Reading a nanobody interface on the exodeoxyribonuclease 7 small subunit

The surface this nanobody covers combines a helical face with a lysine-rich loop. It belongs to the small subunit of Helicobacter exodeoxyribonuclease 7. All structures here are computed, and every effect on binding is a judgment from those models rather than a measurement.

Target: MQDELFETEKAPPKNAKNAPKKSFEEHVHSLEQAIDRLNDPNLSLKDGMDLYKTAMQELFLAQKLLENAYLEYEKLQTTDKKA

Starting nanobody: QVQLVESGGGSVQAGGSLRLSCAASGNIRGIKIYGWFRQAPGKEREGVAALNAGDGKTYYADSVKGRFTVSLDNAKNTVYLQMNSLKPEDTALYYCAADRQNFPGLWNNDEAYNYWGQGTQVTVSA

Backbone model:
Amino acid sequence: MQDELFETEKAPPKNAKNAPKKSFEEHVHSLEQAIDRLNDPNLSLKDGMDLYKTAMQELFLAQKLLENAYLEYEKLQTTDKKA
Amino acid sequence: QVQLVESGGGSVQAGGSLRLSCAASGNIRGIKIYGWFRQAPGKEREGVAALNAGDGKTYYADSVKGRFTVSLDNAKNTVYLQMNSLKPEDTALYYCAADRQNFPGLWNNDEAYNYWGQGTQVTVSA
């Protein structure tokens, strides 16, 4: 019962010092906070550009989480040929 | 579905060279970026190099610049990582990754890639 492609389709985490990855809801919350901060009329151009970049990254990563969940669902559908 | 299969890993003495291959198959139209990641025992997975499949722009971690070169053979749908002047700290499991979107500044973030190979081991002895 040897299975080289066995338990992980992504590299398993081996380090103990990483901050946990954000959930989808945490990314959306961070995005919403950044958008609220972008409405500050006293916002400097530099701070506004930094905030915008952060917001766009959060949105992109939230989208990736949804896409990854769909891919995992598809794997379950294609391997759901149980005994 | 996109399948990525790495090959070309092995053992080599410091100062040597290896070329890794990543064969992409399946529904690969629309892939915008290919990335190489590595994970040494007890460390976080880190981005090593990446290539924009559309315009050919390449990205490298500072630790590998000048030593590693990423390239794409469109005819074979195969991404290569040429690794020269290898050091013991390059020892790791190397992964090929791909995604249908290339977001600026996230080439080295493994969360930005949905498709992954299973990895190929590179071991560099002193």

Numbering runs sequentially along each chain, not by an antibody scheme. Mutations are all in the binder, within CDR3 unless noted.

Step 1. The budget covers only variants that improve binding. Does F103M qualify?

Prediction: It qualifies; binding goes up. Methionine keeps the ring's contacts with target Met56, Gln57 and Phe60, and its flexibility may suit this patch. The binder shifts, gaining hydrogen bonds to target Asn18 and Gln57. F103M is carried forward.

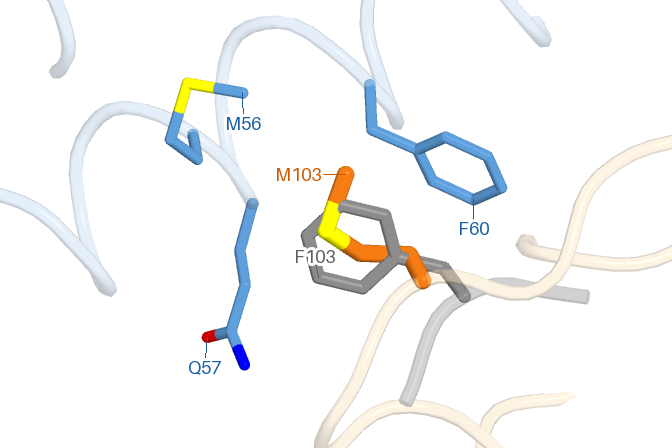
F103M, with the old side chain gray, the new one orange, and target Met56, Gln57 and Phe60 blue. Throughout, dashed lines are the polar contacts of just the one model drawn; the text follows the consensus of the predictions, so the two can differ.

Step 2. Would E111D likely compromise the binder's hold?

Prediction: Unlikely; the hold stays about the same. Glutamate hydrogen-bonds to target Lys17 and Lys21, whereas aspartate forms salt bridges with Lys14 and Lys21. The binder moves and loses framework contacts with target Ala16 and Asn18, perhaps canceling the gain. Glu111 stays.

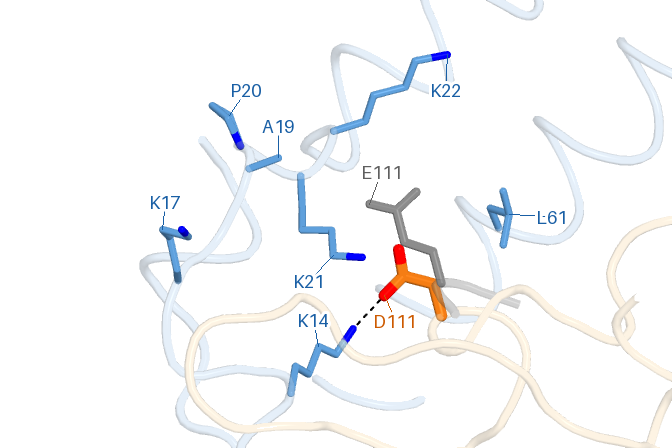
E111D near target Lys14, Lys17 and Lys21.

Step 3. Rate Q101M, N102R and M103Y together: helps, hurts, or neutral?

Prediction: Hurts. The changes remove binder Gln101's hydrogen bond to target Glu67 and put a rigid ring where Met103 meets the helix. The variant cannot be placed reliably, so the cause is unclear.

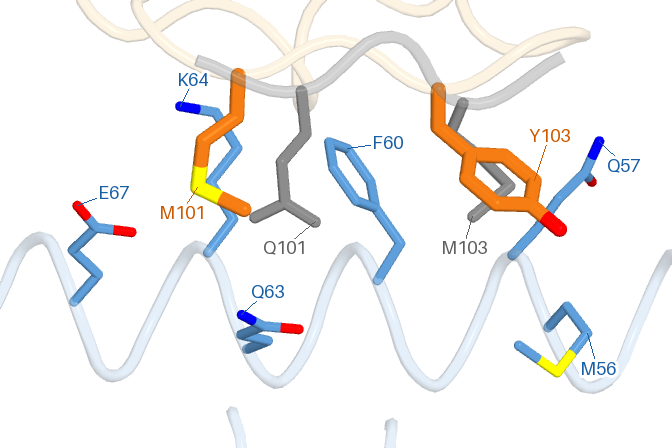
M103Y and Q101M near target Met56, Phe60 and Glu67.

Step 4. Does D99Y earn a place in the budget?

Prediction: No; binding drops sharply. Binder Asp99 forms a salt bridge with target Lys64, which a bulky, neutral tyrosine cannot reproduce. No dependable complex emerges, suggesting that the bridge outweighs any repulsion from nearby target Glu67.

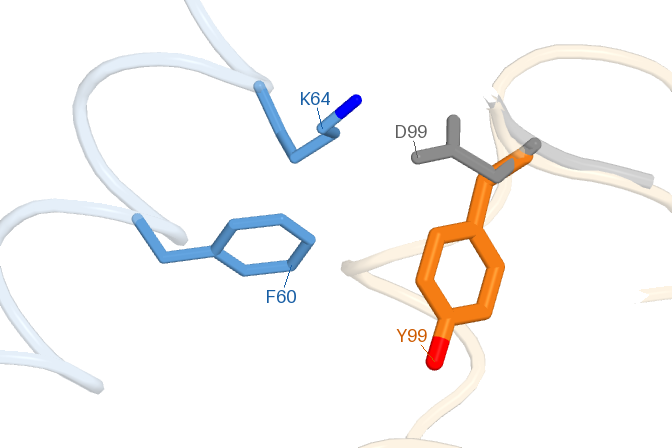
D99Y overlaid on the earlier pose, beside target Phe60 and Lys64.

Step 5. Would L106H, N109V and E111M loosen the hold?

Prediction: Yes, greatly. Binder Leu106 nestles against target Gln57, Phe60 and Leu61, Asn109 grazes Leu61, and Glu111 bonds to the loop. The variant's position is uncertain, but a polar histidine in a greasy patch and the lost acid are both plausible costs.

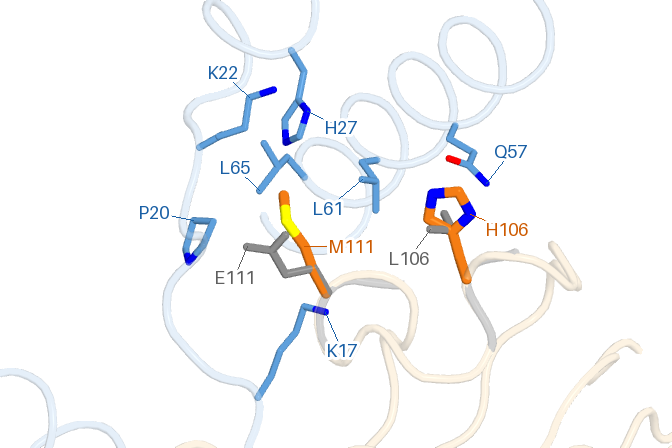
E111M and L106H overlaid on the earlier pose, near target Lys17, Gln57 and Leu61.

Step 6. How do E111Y, A112I and Y115L rate?

Prediction: They hurt. Binder Tyr111 trades glutamate's loop bonds for contacts that include target Lys14 and Asn68, and Ile112 keeps alanine's contact with Phe60. However, the binder shifts, Leu115 loses the ring's contact with target Leu71, and Asp99 no longer rests against Lys64. These losses may outweigh the gains.

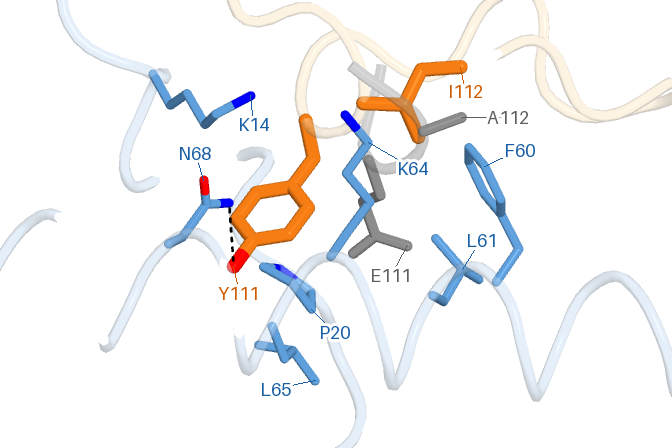
E111Y and A112I among target Lys14, Phe60, Lys64 and Asn68.

Step 7. Are N102Y, D110E and Y115F worth funding?

Prediction: Yes; binding rises. Binder Glu110 keeps the hydrogen bond to target Asn18, Phe115 still covers Leu71, and position 102 has no lasting contact before or after. A few contacts elsewhere disappear, so the interface does not explain the gain. All three mutations join the best design so far.

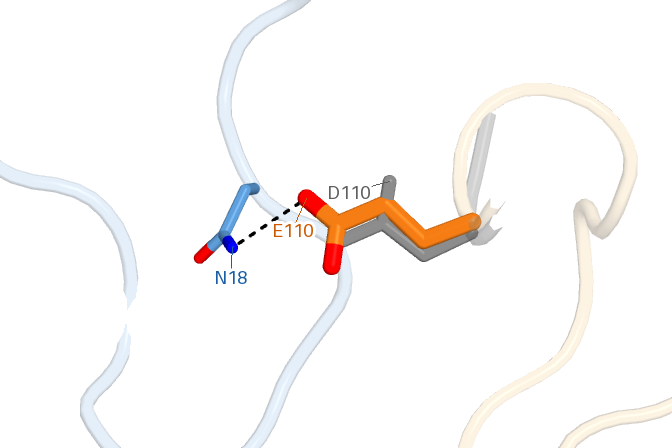
D110E beside target Asn18.

Step 8. Would G105S, L106Y and Y113L compromise the hold?

Prediction: Yes, probably. Binder Tyr106 meets the same residues as leucine, Ser105 only brushes target Gln57, and Leu113 keeps the backbone bond to Lys17. Despite some new contacts, binder Asn114 lets go of target Glu67 and Leu71, so the loss may be indirect.

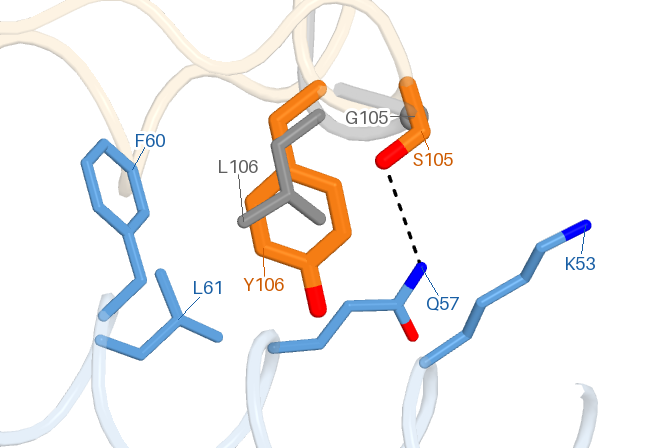
L106Y and G105S near target Gln57, Phe60 and Leu61.

Step 9. Do Q101V, A112W and N114E help, hurt, or change nothing?

Prediction: They hurt badly. Binder Gln101 lies against target Phe60, Ala112 sits close to the helix, and Asn114 hydrogen-bonds to Glu67. The model finds no convincing arrangement for the variant. Tryptophan could crowd the helix, and glutamate could repel Glu67.

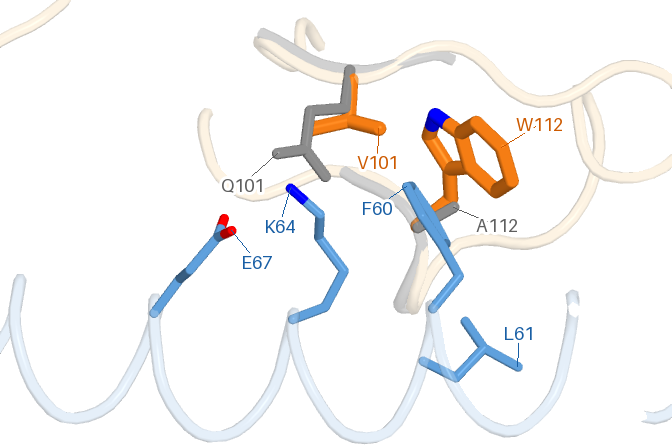
Q101V and A112W overlaid on the earlier pose, near target Phe60, Leu61 and Lys64.

Step 10. Do D99E, E110R and A112V merit the expense?

Prediction: No; binding falls steeply. Glutamate lengthens the partner of target Lys64, arginine replaces the acid bonded to Asn18 in a positively charged loop, and valine adds bulk beside the helix. Any could matter, since no trustworthy placement results.

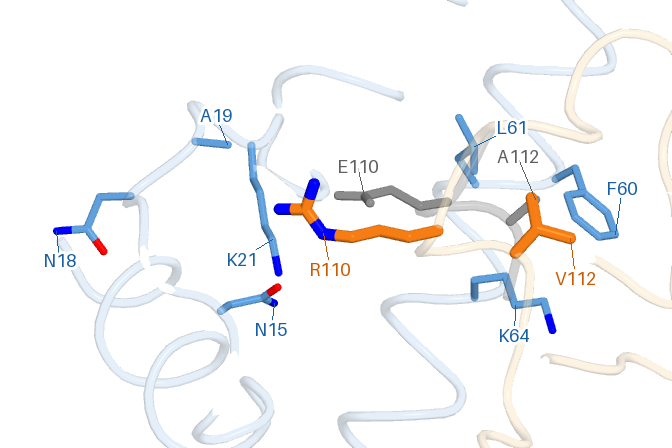
E110R and A112V near target Asn18, Lys21 and Phe60.

Step 11. Would N52D in CDR2, together with E111D and Y113W, weaken the hold?

Prediction: Unlikely; the hold tightens greatly. Binder Asp111 keeps the bond to target Lys21's backbone and adds contact with Pro20, while Trp113 keeps its backbone bond to Lys17. Position 52 stays out of steady contact. Elsewhere, binder Glu110 gains a salt bridge with target Lys21, Arg45 regains Asn18, and Asn114 switches its bond from Glu67 to Lys64's backbone.

A closer fit to the loop may explain this, but no single mutation earns the credit, and E111D alone was neutral in an earlier background. All three are kept.

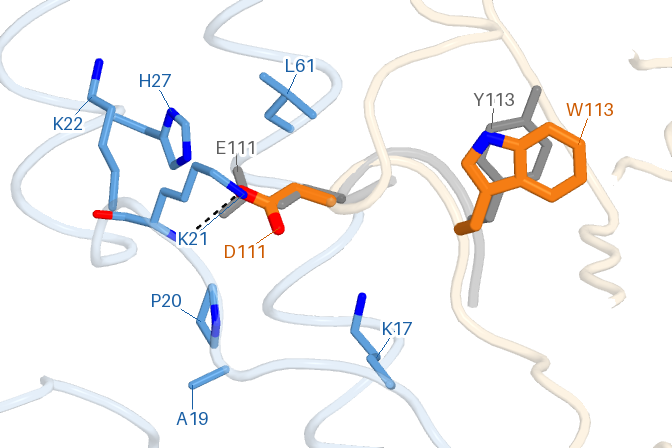
E111D and Y113W near target Lys17, Pro20 and Lys21.

Step 12. What is the verdict on G105A, N114D and F115R?

Prediction: They hurt severely. Binder Asp114 swaps asparagine's bond to target Lys64's backbone for a salt bridge, but sits near the like-charged Glu67. Arg115 largely gives up Leu71, and Ala105 remains marginal. The binder also shifts, separating its Arg45 and Tyr95 from the target loop.

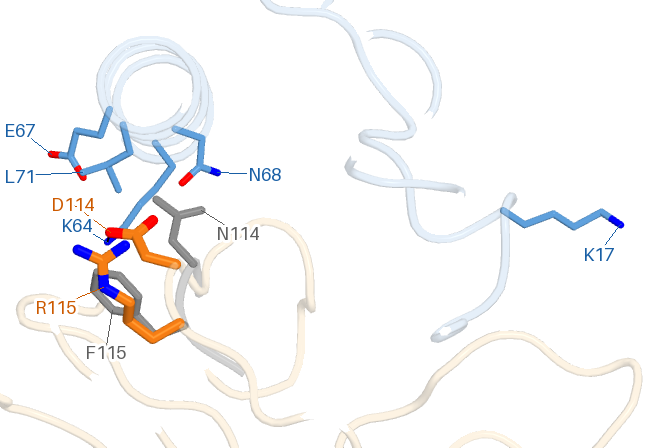
N114D and F115R near target Lys64, Glu67 and Leu71.

Step 13. Does L106G qualify for the budget?

Prediction: It doesn't; binding plunges. Without a side chain, this position loses target Phe60 and Leu61 and only skims Gln57. Binder Met103 reaches Leu61, but the complex rearranges and the same framework contacts break. Leucine appears to be a hydrophobic anchor.

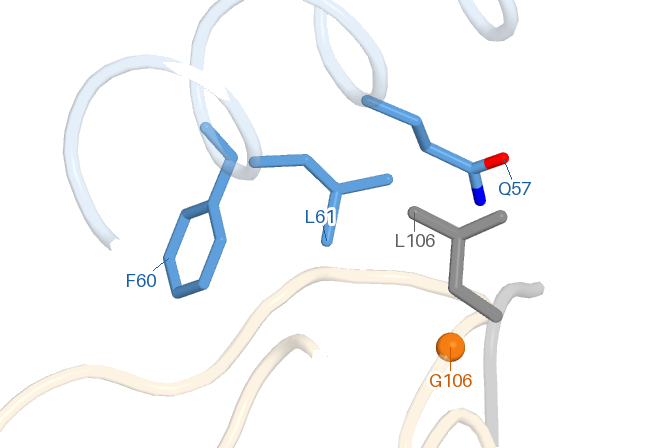
L106G beside target Gln57, Phe60 and Leu61.

Step 14. Would A112F put the hold at risk?

Prediction: Yes, seriously. Binder Ala112 makes only light contact with target Phe60, Leu61 and Lys64, yet phenylalanine leaves no credible model of the complex. There is probably too little room for a ring.

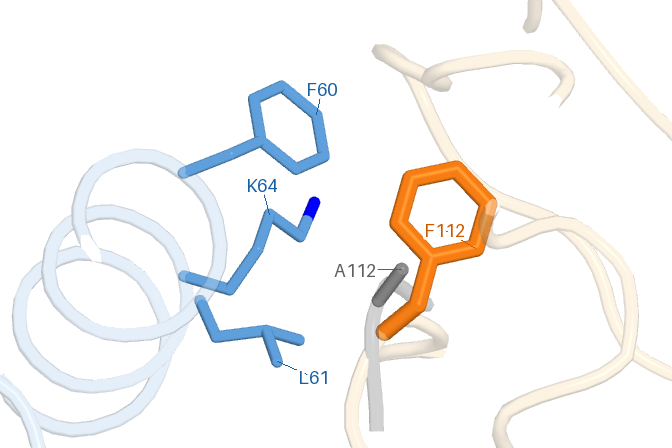
A112F beside target Phe60, Leu61 and Lys64.

Step 15. Rate G105A, E110L and F115W: helps, hurts, or neutral?

Prediction: Hurts considerably. Binder Trp115 still covers target Leu71 and Ala105 changes little locally, but Leu110 forfeits both the hydrogen bond to Asn18 and the salt bridge to Lys21. Framework contacts with the loop also go as the binder moves. The missing acid is a likely contributor, though untested alone.

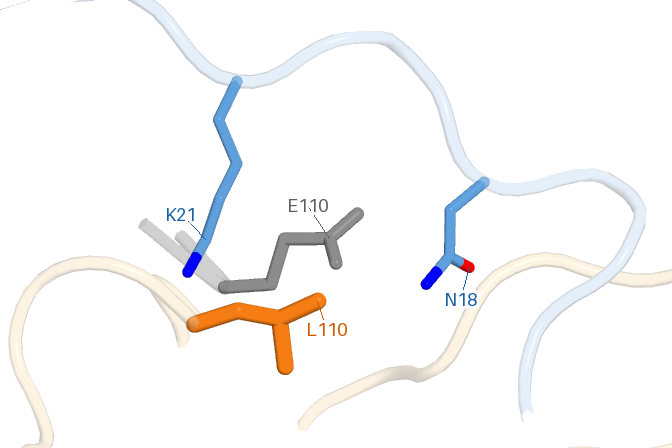
E110L near target Asn18 and Lys21.

Step 16. Should the budget stretch to G105I, A112L and F115L?

Prediction: No; binding is much weaker. Two small binder residues near the helix become bulky, and the ring against target Leu71 is removed. Crowding is plausible, but the variant's placement is too uncertain to confirm it.

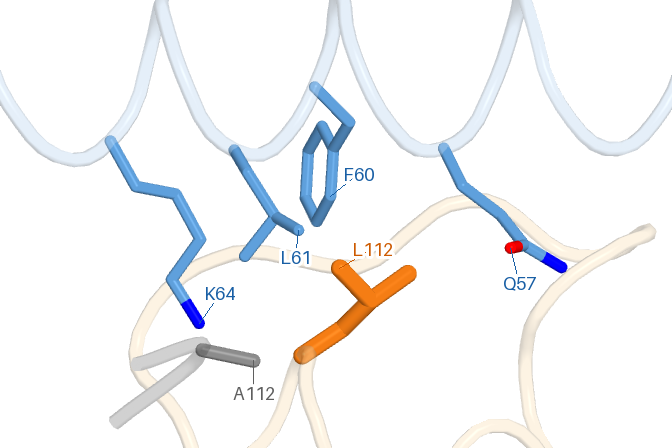
A112L near target Phe60, Leu61 and Lys64.

Step 17. Would Y102K likely compromise the hold?

Prediction: Yes. Tyrosine and lysine both just graze target Phe60, so local contacts explain little. The binder shifts, gaining a salt bridge from its Asp111 to target Lys21 but losing framework contacts with Ala16 and Asn18. Positive charge may be unwelcome near this lysine-rich surface.

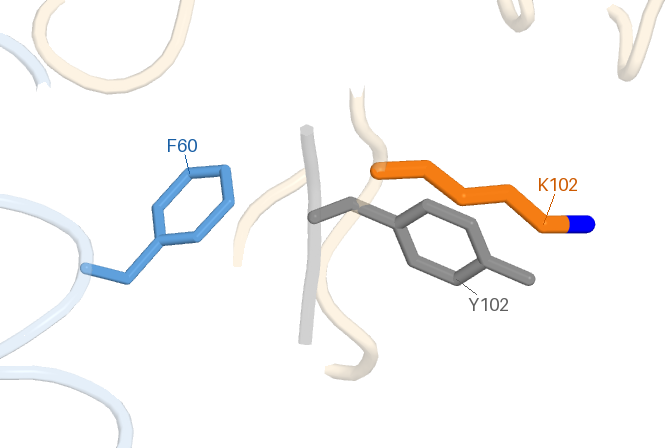
Y102K beside target Phe60.

Step 18. How do M103H, E110N and N114S rate?

Prediction: They hurt greatly. Binder His103 keeps target Met56 and Phe60 but loses Gln57, Asn110 releases Asn18 and Lys21, and Ser114 drops the bond to Lys64's backbone. The framework again slips from the loop. Both parts of the site suffer, so blame cannot be apportioned.

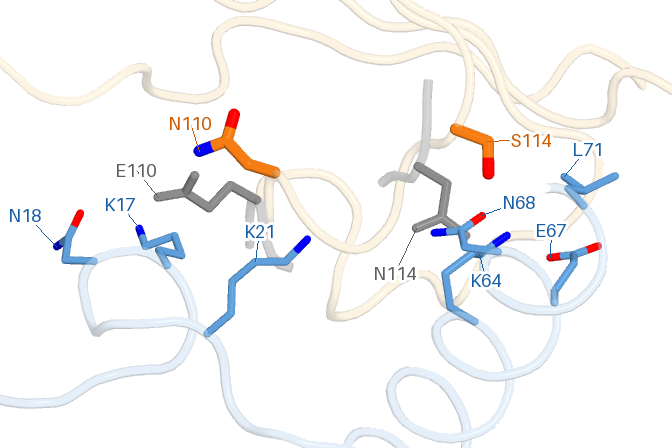
N114S and E110N near target Asn18, Lys21, Lys64 and Asn68.

The best design overall comes from step 11 and carries N52D, N102Y, F103M, D110E, E111D, Y113W and Y115F. Its interface is modeled with confidence, and it is predicted to bind far better than the starting nanobody.

Final nanobody: QVQLVESGGGSVQAGGSLRLSCAASGNIRGIKIYGWFRQAPGKEREGVAALDAGDGKTYYADSVKGRFTVSLDNAKNTVYLQMNSLKPEDTALYYCAADRQYMPGLWNNEDAWNFWGQGTQVTVSA

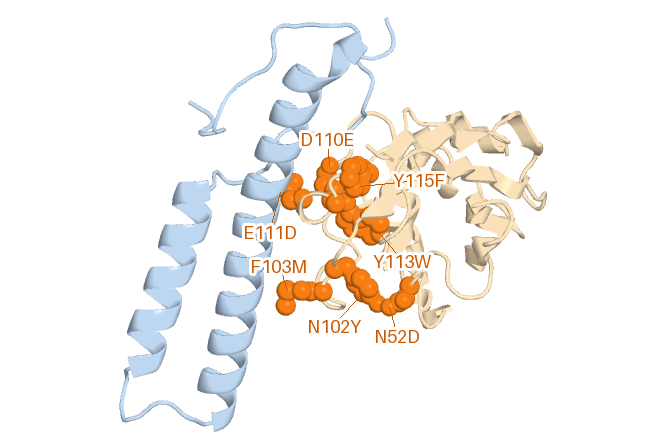
The final complex, with the target pale blue, the binder pale orange and the changed side chains as orange spheres.

On the helical face, the predictions favor flexible or aliphatic hydrophobic side chains, binder Met103 and Leu106, across target Met56, Gln57, Phe60 and Leu61. Binder Gln101 adds contact with Phe60, and Phe115 supplies a ring against Leu71. Target Lys64 is served by a short acid, binder Asp99, and a neutral hydrogen-bonding partner, Asn114.

At the loop, they favor acids at binder positions 110 and 111, facing target Asn18, Pro20 and Lys21. Binder Trp113 bonds to Lys17 through its backbone, while framework Arg45, Tyr95, Trp116 and Gly117 hold the stretch from Asn15 to Asn18.

The clearest things to avoid, each from a single mutation, are a large ring at binder position 99 or 112, an empty position 106, and lysine at 102. Combined mutations also argue, less directly, against removing the acid at 110 or placing one at 114, beside target Glu67.